Q: How does a binder grip a surface where exposed hydrophobic side chains lie among acidic groups and open backbone? That is the problem on NirD, the nitrite reductase small subunit from Bacillaceae, and the starting point is an 83-residue helical minibinder.

Target: MKQTIDSQLTKLSSLEELPVQVGKNIVVGDHDLAVFRLQNGQVKAVENKCPHKQGPLAEGMISGEYVFCPLHDWKIDLTTGDVQKPDDGCVRAYPVKVIDGEVYIEL

Starting binder: NEFKELLKAGRKIMRSSKSNEEFAERFLKEIKKSEAYKEIEKKAKKEMKKFFKGEGEDFDFSAKYLFAFYLFRAVRKLSALYQ

Modelled complex:
């Protein structure tokens, strides 16, 4: 069931501008995002700053649907934003829509 | 400092690379020119051992990328020490 009114869709980039399996830092207003185009074709977006020590998640290693923070390897689920055990915490995960080759998020 | 410049170079290489393998190739070439490479390498290898204890070898990136990534992490940490 889709919303009949979308209060805010914000364009991040075109899909082809996103490198596969390398995160990209995109800033929109006061939102500092890490955006990931995964090998499986999905696009994920989370807060760029790791909850531990604010490591730039866009620079992290990608494996499956996770990213490892580049500072201390905190493993973060790109769908939920949840930090995986044995660590804890979370970042905001932003739902992503790809429409006609363009990538959007709802802020 | 030299670590700050290497960090800037690594970020530039990452932003301009099409894949993690291209990043690895280009960053390894760049960092091996540095007189600080041995110090960076020692720190990177120590931290790579911790990663393998946690994740084992069940991951979907190459050994070359993992090594380059840990070299980049070591540069990041060393740059922060000399801020």
């Amino acid at each position: 069931m889709k919303q009949t009114i979308d209060s805010q869709l914000t364009k991040l980039s075109s899909l082809e501008e996103l490198p596969v399996q390398v995160g990209k830092n995109i800033v929109v207003g006061d939102h500092d995002l890490a955006v990931f185009r995964l090998q499986n074709g999905q696009v994920k977006a989370v807060e760029n700053k790791c909850p531990h020590k604010q490591g730039p998640l866009a620079e992290g290693m990608i494996s499956g649907e996770y990213v490892f923070c580049p500072l201390h390897d905190w493993k973060i689920d790109l769908t939920t934003g949840d930090v995986q055990k044995p660590d804890d915490g979370c970042v905001r995960a932003y739902p992503v829509k790809v429409i006609d080759g363009e990538v959007y998020i709802e802020l | 400092n030299e670590f700050k410049e290497l960090l800037k170079a690594g970020r530039k290489i990452m932003r301009s690379s099409k894949s993690n393998e291209e990043f690895a190739e280009r960053f390894l070439k760049e960092i091996k020119k540095s007189e600080a490479y041995k110090e960076i390498e020692k720190k990177a290898k120590k931290e790579m051992k911790k990663f393998f204890k946690g994740e084992g070898e069940d991951f979907d990136f190459s050994a070359k990328y993992l090594f380059a990534f840990y070299l980049f992490r070591a540069v990041r940490k060393l740059s922060a020490l000399y801020q």

A: It has to cover the nonpolar atoms without stranding the polar ones. Initially, binder helices 3 and 4 cover the target's M61, F68 and P70, while arginines pair with the target's E59 and D73. None of these binders has been made or assayed, so all structures and binding effects are predictions.

Q: The binder's loop residue S19 only grazes target V20 and V22. What does S19D do?

A: The predicted effect is positive, and this design becomes the running best. D19 rests against target V20. It gains no salt bridge, so the benefit may come from a better-seated loop.

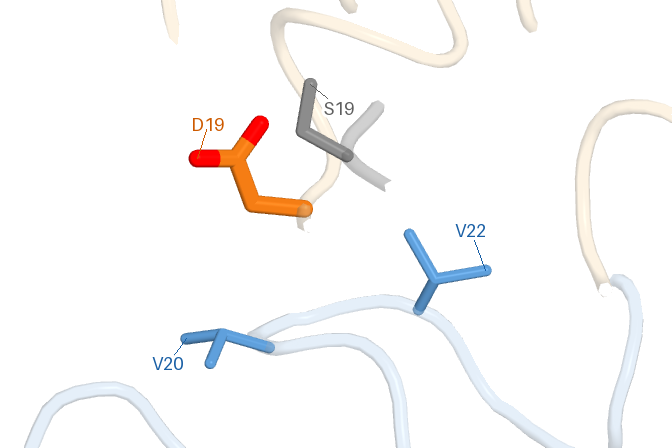
Binder S19D beside target V20 and V22, with the old side chain in gray, the new one in orange and target residues in blue. Here and below, any dashes link polar atoms that lie close in one sampled model; the text counts only contacts that most of the models share.

Q: Binder F61, in another loop, lies against target S63. What about F61R?

A: The predicted effect is strongly negative, and F61 stays. The binder no longer has a reliable placement on the target. A flexible, charged arginine probably cannot reproduce the ring's packing.

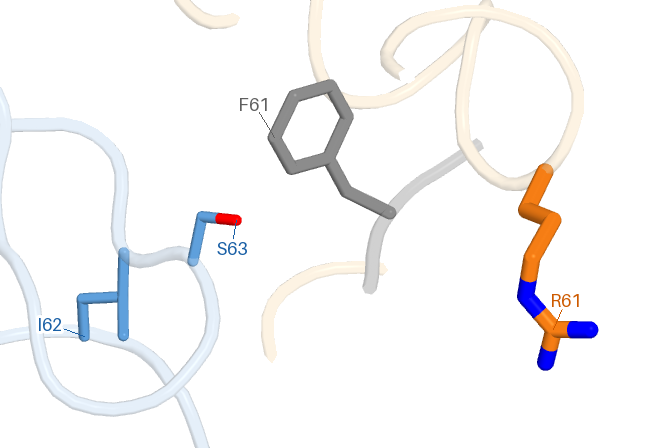
Binder F61R near target I62 and S63, with the variant overlaid on the earlier design's pose.

Q: In binder helix 2, N20 touches target Q21 and forms a backbone-to-backbone hydrogen bond with target V20. How does N20S fare?

A: Its predicted effect is positive, so it joins the running best. S20 keeps both contacts, while binder R73 loses a hydrogen bond to the backbone of target L71. That does not explain the gain, though serine often caps the start of a helix well.

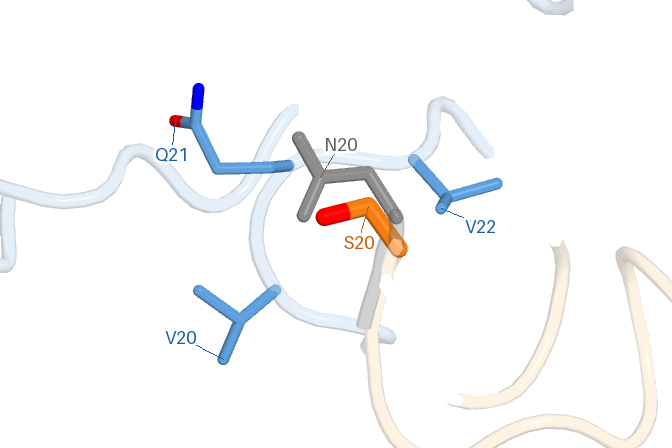
Binder N20S with target V20, Q21 and V22.

Q: Binder D60 skims target I62, S63 and G64, and binder R76 in helix 4 forms a salt bridge with target E59. What happens with D60E/R76Q?

A: The pair has a large negative predicted effect and is dropped. E60 finds no lasting contact, and Q76 offers target E59 only a neutral hydrogen bond. Binder F51 also leaves target D73, and new contacts from binder E55 and K77 do not compensate. The lost charge pair is a plausible cause, but neither substitution is isolated.

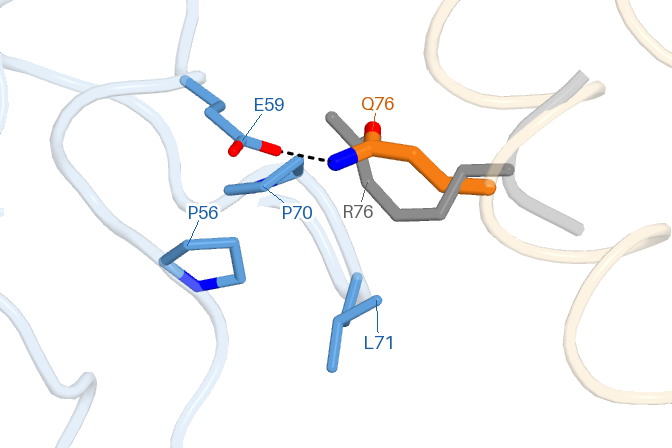
Binder R76Q with target P56, E59, P70 and L71.

Q: Binder D19 sits against target V20. What if it becomes proline, D19P?

A: The predicted effect is sharply negative, so D19 remains. P19 hardly reaches target V20. Proline restricts the backbone and lacks an amide hydrogen, which may disturb the neighboring backbone pairing.

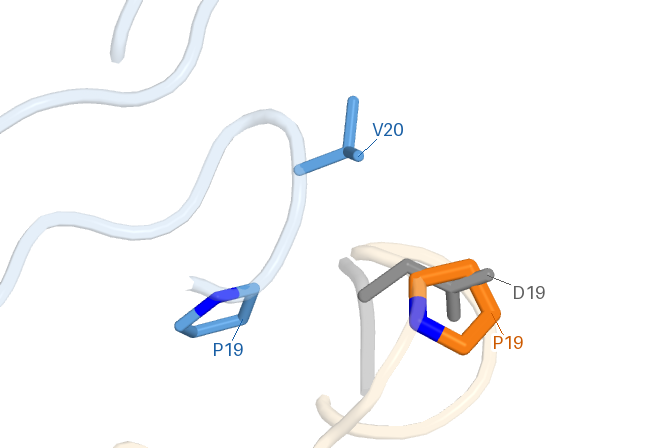
Binder D19P with target P19 and V20.

Q: On helix 4, binder F69 covers target G60 and M61. How does F69L compare?

A: It is negative in the prediction and is not kept. L69 touches target M61 but not G60, and binder Y70 loses its packing on that methionine. Glycine leaves the backbone exposed, and a flat ring probably covers it better than a branched chain.

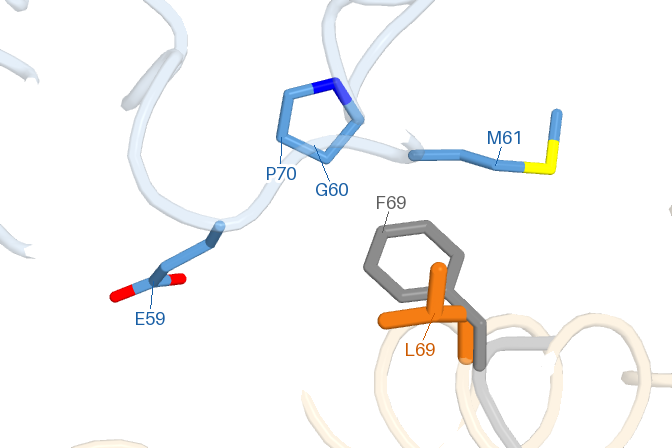
Binder F69L with target E59, G60, M61 and P70.

Q: Binder R73, also on helix 4, packs against target P70, hydrogen-bonds to its backbone and forms a salt bridge with target D73. What does R73W bring?

A: A negative predicted effect, leaving the running best unchanged. W73 spreads over target G60, M61, F68, C69 and P70 and hydrogen-bonds to the backbone of target E59. Arginine's polar links are gone, and the bulky indole may crowd the site. More contact need not mean a better fit.

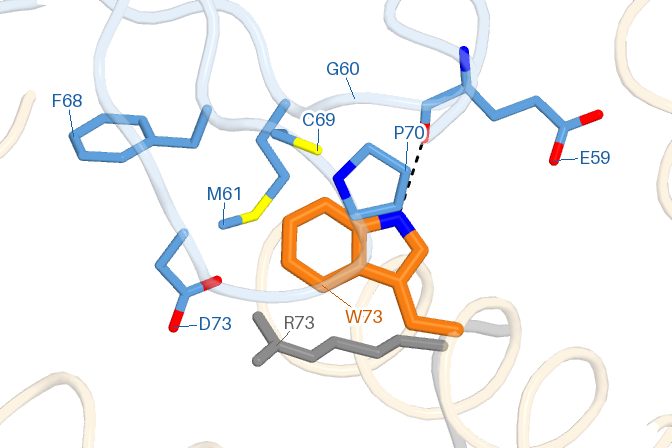
Binder R73W with target E59, G60, M61, F68, P70 and D73.

Q: In helix 1, binder M14 leans on target V22. What about M14R?

A: Here the predicted effect is negative, and methionine stays. R14 touches target V22 and E59 and hydrogen-bonds to the backbone of target G23 and A58, while helix 4 gains contacts too. These do not account for the setback, though partly burying a charge may cost more than the bonds repay.

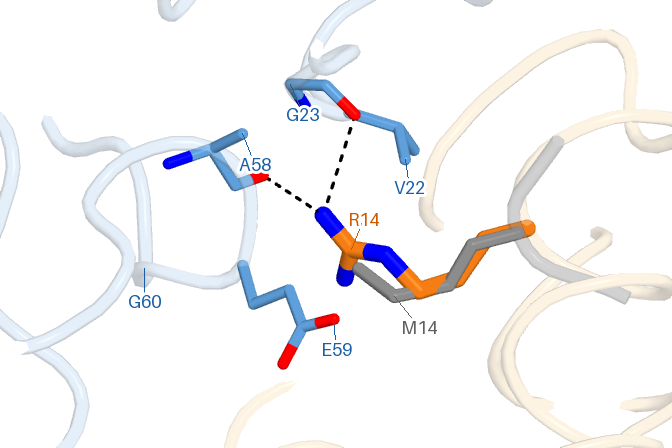
Binder M14R with target V22, G23, A58 and E59.

Q: Binder K43, in helix 3, has no persistent contact with the target. Does K43Y matter?

A: The predicted effect is neutral, and it is not adopted. Y43 makes no stable contact either, which likely explains the indifference.

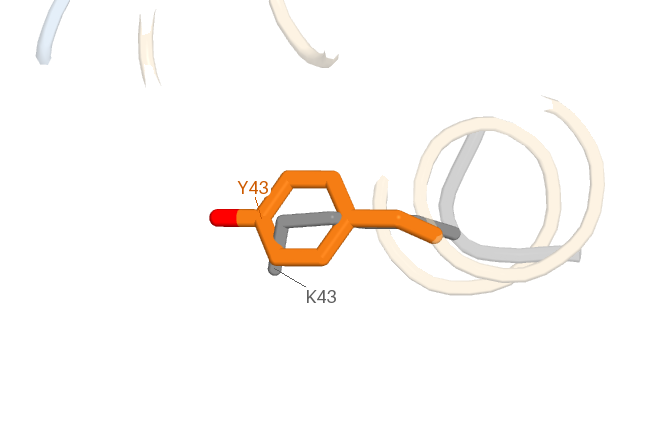
Binder K43Y, with no target residue near enough to be drawn.

Q: Binder R11 packs and pairs with target E59, binder F51 covers target M61, F68 and D73, and binder D60 brushes target I62 through G64. What follows from R11I/F51D/D60N?

A: The predicted effect is strongly negative, and none is retained. I11 touches target E59 without a salt bridge, D51 puts a negative charge beside target D73, and N60 just grazes target Q39. Binder F61 and F72 also lose packing. Repulsion and lost hydrophobic cover could both contribute, but the blame cannot be divided.

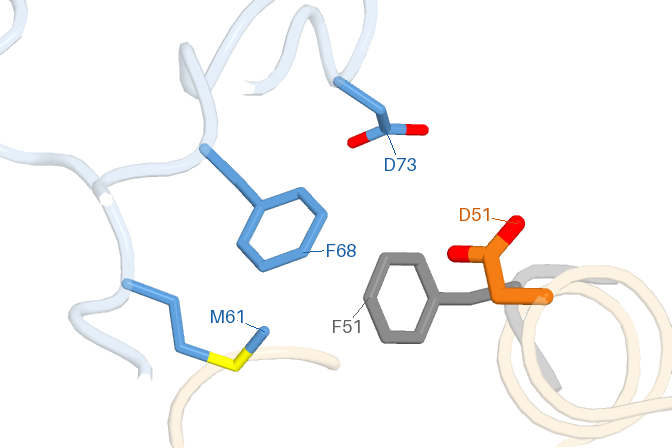
Binder F51D with target M61, F68 and D73.

Q: Binder R11 pairs with target E59, binder R73 engages target P70 and D73, and binder K77 lightly touches target L71. How about R11I/R73Q/K77G?

A: This combination is heavily negative in the prediction and is discarded. No dependable binding arrangement emerges. It removes three positive charges facing an acidic surface and puts glycine in a helix, any of which might matter.

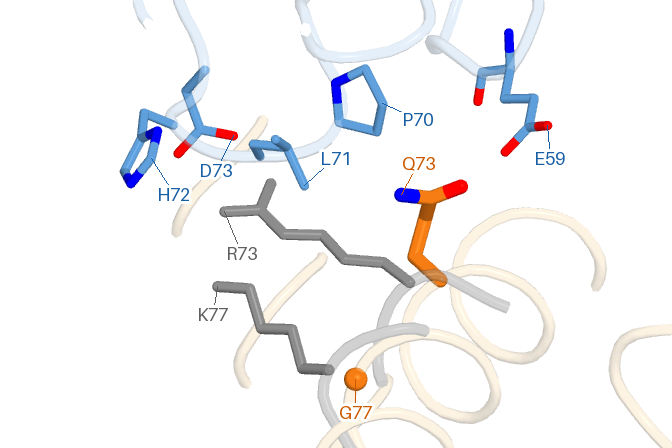
Binder R73Q/K77G with target E59, P70, L71, H72 and D73.

Q: Back at binder F69, lying over target G60 and M61, what does F69K do?

A: The predicted effect is negative, so F69 is kept. K69 touches target M61 and hydrogen-bonds to the backbone of target E59 and G60. As with leucine, the flat cover over the glycine is lost, and those bonds apparently cannot replace it.

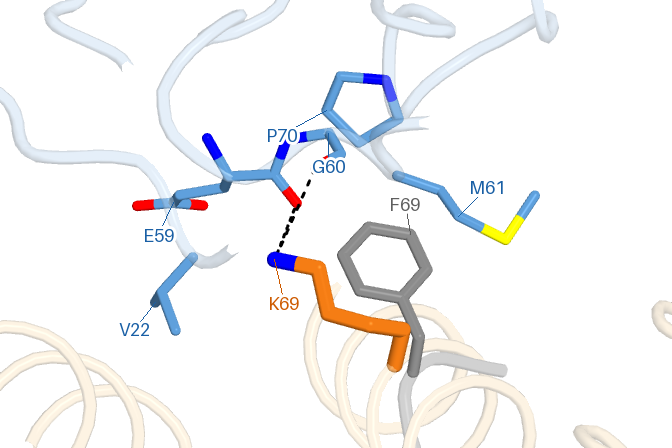
Binder F69K with target E59, G60, M61 and P70.

Q: Binder E55, in helix 3, has no steady partner in the running best, while binder R73 holds target P70 and D73. What comes of E55Y/R73N?

A: Together they have a positive predicted effect, and both enter the running best. Y55 lies against target F68, D73 and K75 and hydrogen-bonds to the backbone of target D73. N73 keeps the packing on target P70 but gives up arginine's polar links. Tyrosine's new contacts may outweigh that loss, although neither substitution can be credited alone.

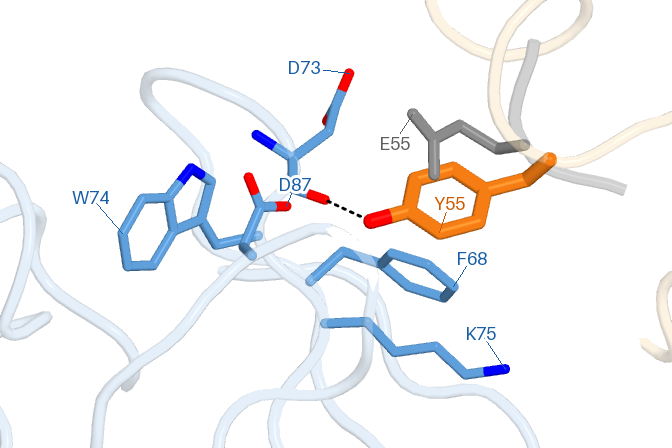
Binder E55Y with target F68, D73, W74 and K75.

Q: Binder D60 now packs and hydrogen-bonds with target S63 and also bonds to the backbone of target G64. What is the result of D60N?

A: The predicted effect is neutral, and D60 stays. N60 holds none of those contacts steadily, so they seem to contribute little. This also hints that D60N was not the main trouble in R11I/F51D/D60N.

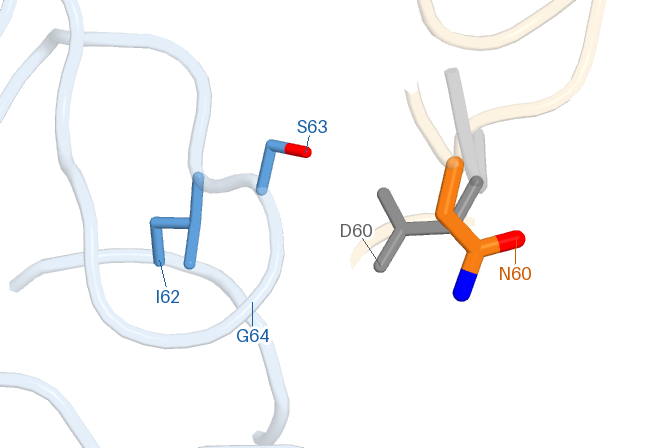
Binder D60N with target I62, S63 and G64.

Q: In helix 2, binder F23 grazes target V22 and binder L28 has no regular target contact. Binder F69 covers target G60 and M61. What about F23W/L28I/F69H?

A: The predicted effect is positive, and all three are carried forward. H69 covers both target residues, consistent with a preference for a flat ring. W23 and I28 make no lasting target contact, so they may act through the binder's own packing. The contacts do not reveal which substitution helps.

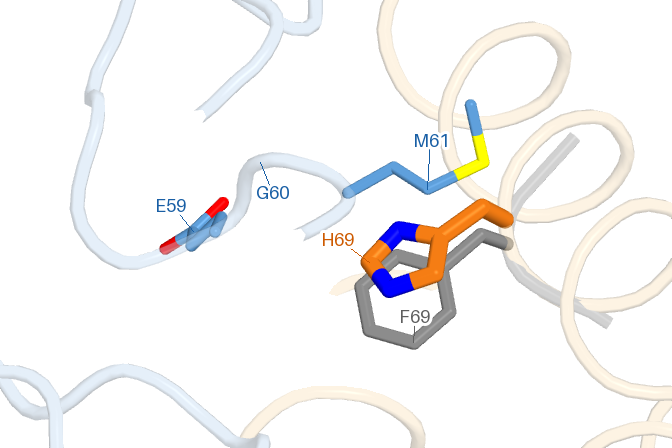
Binder F69H with target E59, G60 and M61.

Q: The binder's loop residue F59 makes only glancing contact with target S63 and F68. How does F59L do?

A: It has a negative predicted effect and is set aside. L59 has no steady target contact, and binder Y70 comes off target M61. The phenylalanine may brace the residues that do the binding.

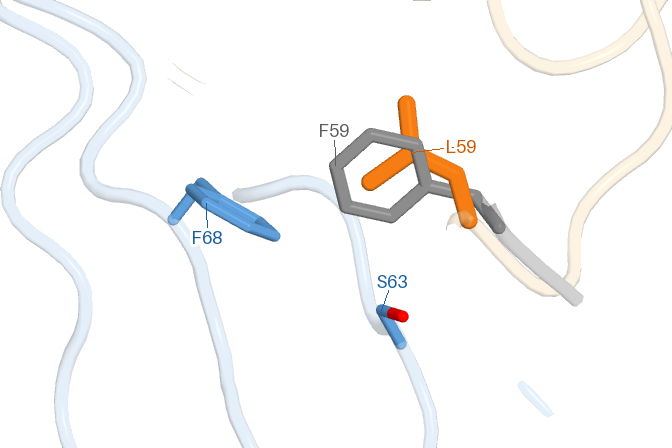
Binder F59L with target S63 and F68.

Q: Binder F51 covers target M61, F68 and D73, while binder Y70 packs against target M61 and hydrogen-bonds to target D73. What does F51E/Y70F give?

A: A large negative predicted effect, so both originals stay. E51 brings like charge close to target D73, F70 loses steady contact, and binder Y55 slips off target K75. Both designs with an acid at binder position 51 fare badly, which suggests repulsion, though each includes other substitutions.

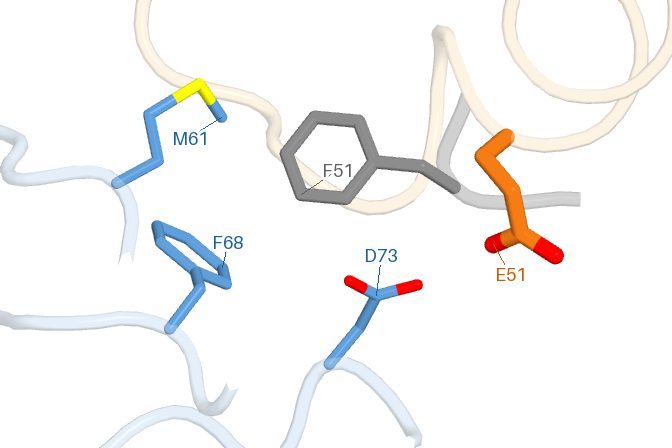
Binder F51E with target M61, F68 and D73.

Q: Binder K43 has no stable target contact, and binder D60 bonds to target S63 and G64. What about K43E/D60N?

A: The predicted effect is essentially nil, and the running best stands. Neither E43 nor N60 engages the target steadily, in line with the tolerance both positions show individually.

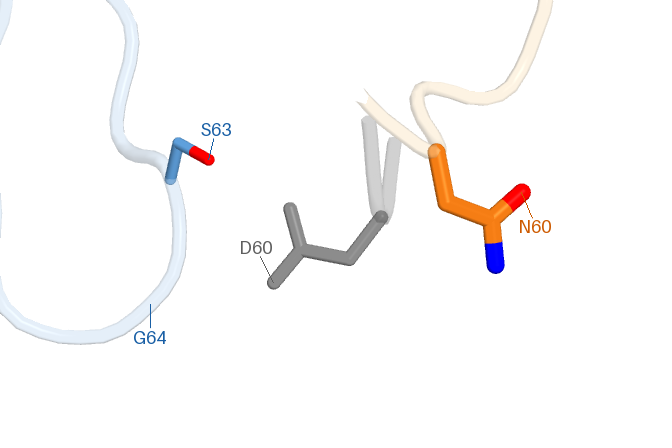
Binder D60N with target S63 and G64.

Q: Binder E25, in helix 2, has no consistent target partner. What does E25K change?

A: The predicted effect is neutral, and E25 is retained. K25 finds no partner either, so the reversed charge is probably too remote to matter.

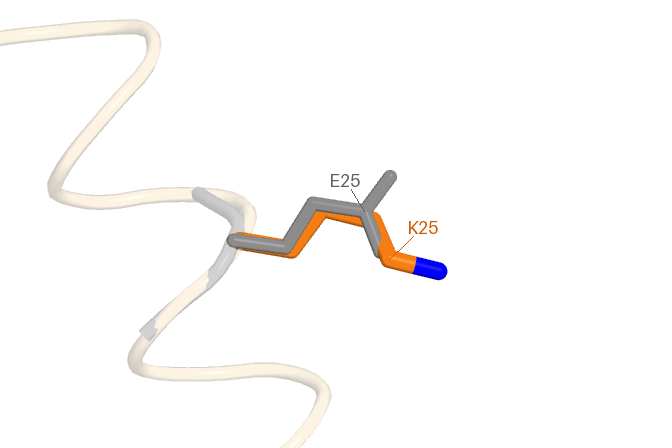
Binder E25K, with no target residue within drawing range.

Q: Which design is best overall?

A: The one carrying S19D/N20S/F23W/L28I/E55Y/F69H/R73N. Its predicted effect relative to the start is strongly positive, and its interface is modelled with confidence.

Final binder: NEFKELLKAGRKIMRSSKDSEEWAERFIKEIKKSEAYKEIEKKAKKEMKKFFKGYGEDFDFSAKYLFAHYLFNAVRKLSALYQ

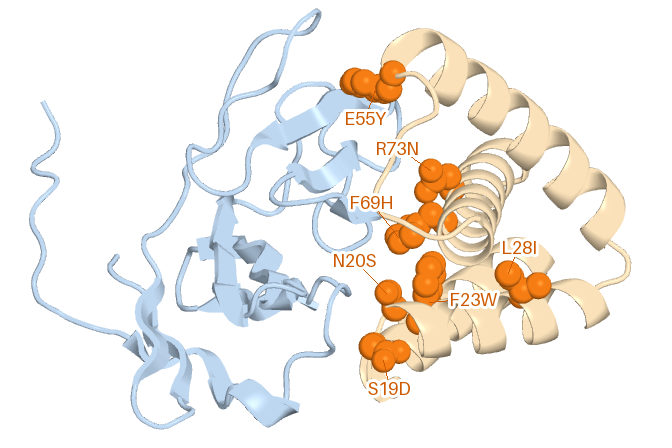
The whole final complex, with the target in pale blue, the binder in pale orange and side chains that differ from the start as orange spheres.

Q: What does this target want from a binder?

A: The predictions favor aromatic cover around target G60, M61 and F68. Binder F51, F61, Y65 and Y70, along with L66, gather on target M61, with F59 apparently supporting them. Binder position 69 seems to need a flat ring over target G60, while Y55 reaches target F68 and K75.

Around that core, the favored design has binder R11 and R76 pairing with target E59, Y70 hydrogen-bonding to target D73, and a compact N73 against target P70. Binder M14 gives nonpolar cover to target V22, while K18 and S20, flanking D19, pair their backbones with target V20.

The predictions argue against proline at binder position 19, arginine at 14 or 61, leucine at 59 or 69, lysine at 69 and tryptophan at 73. On evidence from combined substitutions only, they also discourage acids at 51 and stripping the arginines that face target E59. Binder positions 25 and 43 appear tolerant, and 60 accepts asparagine.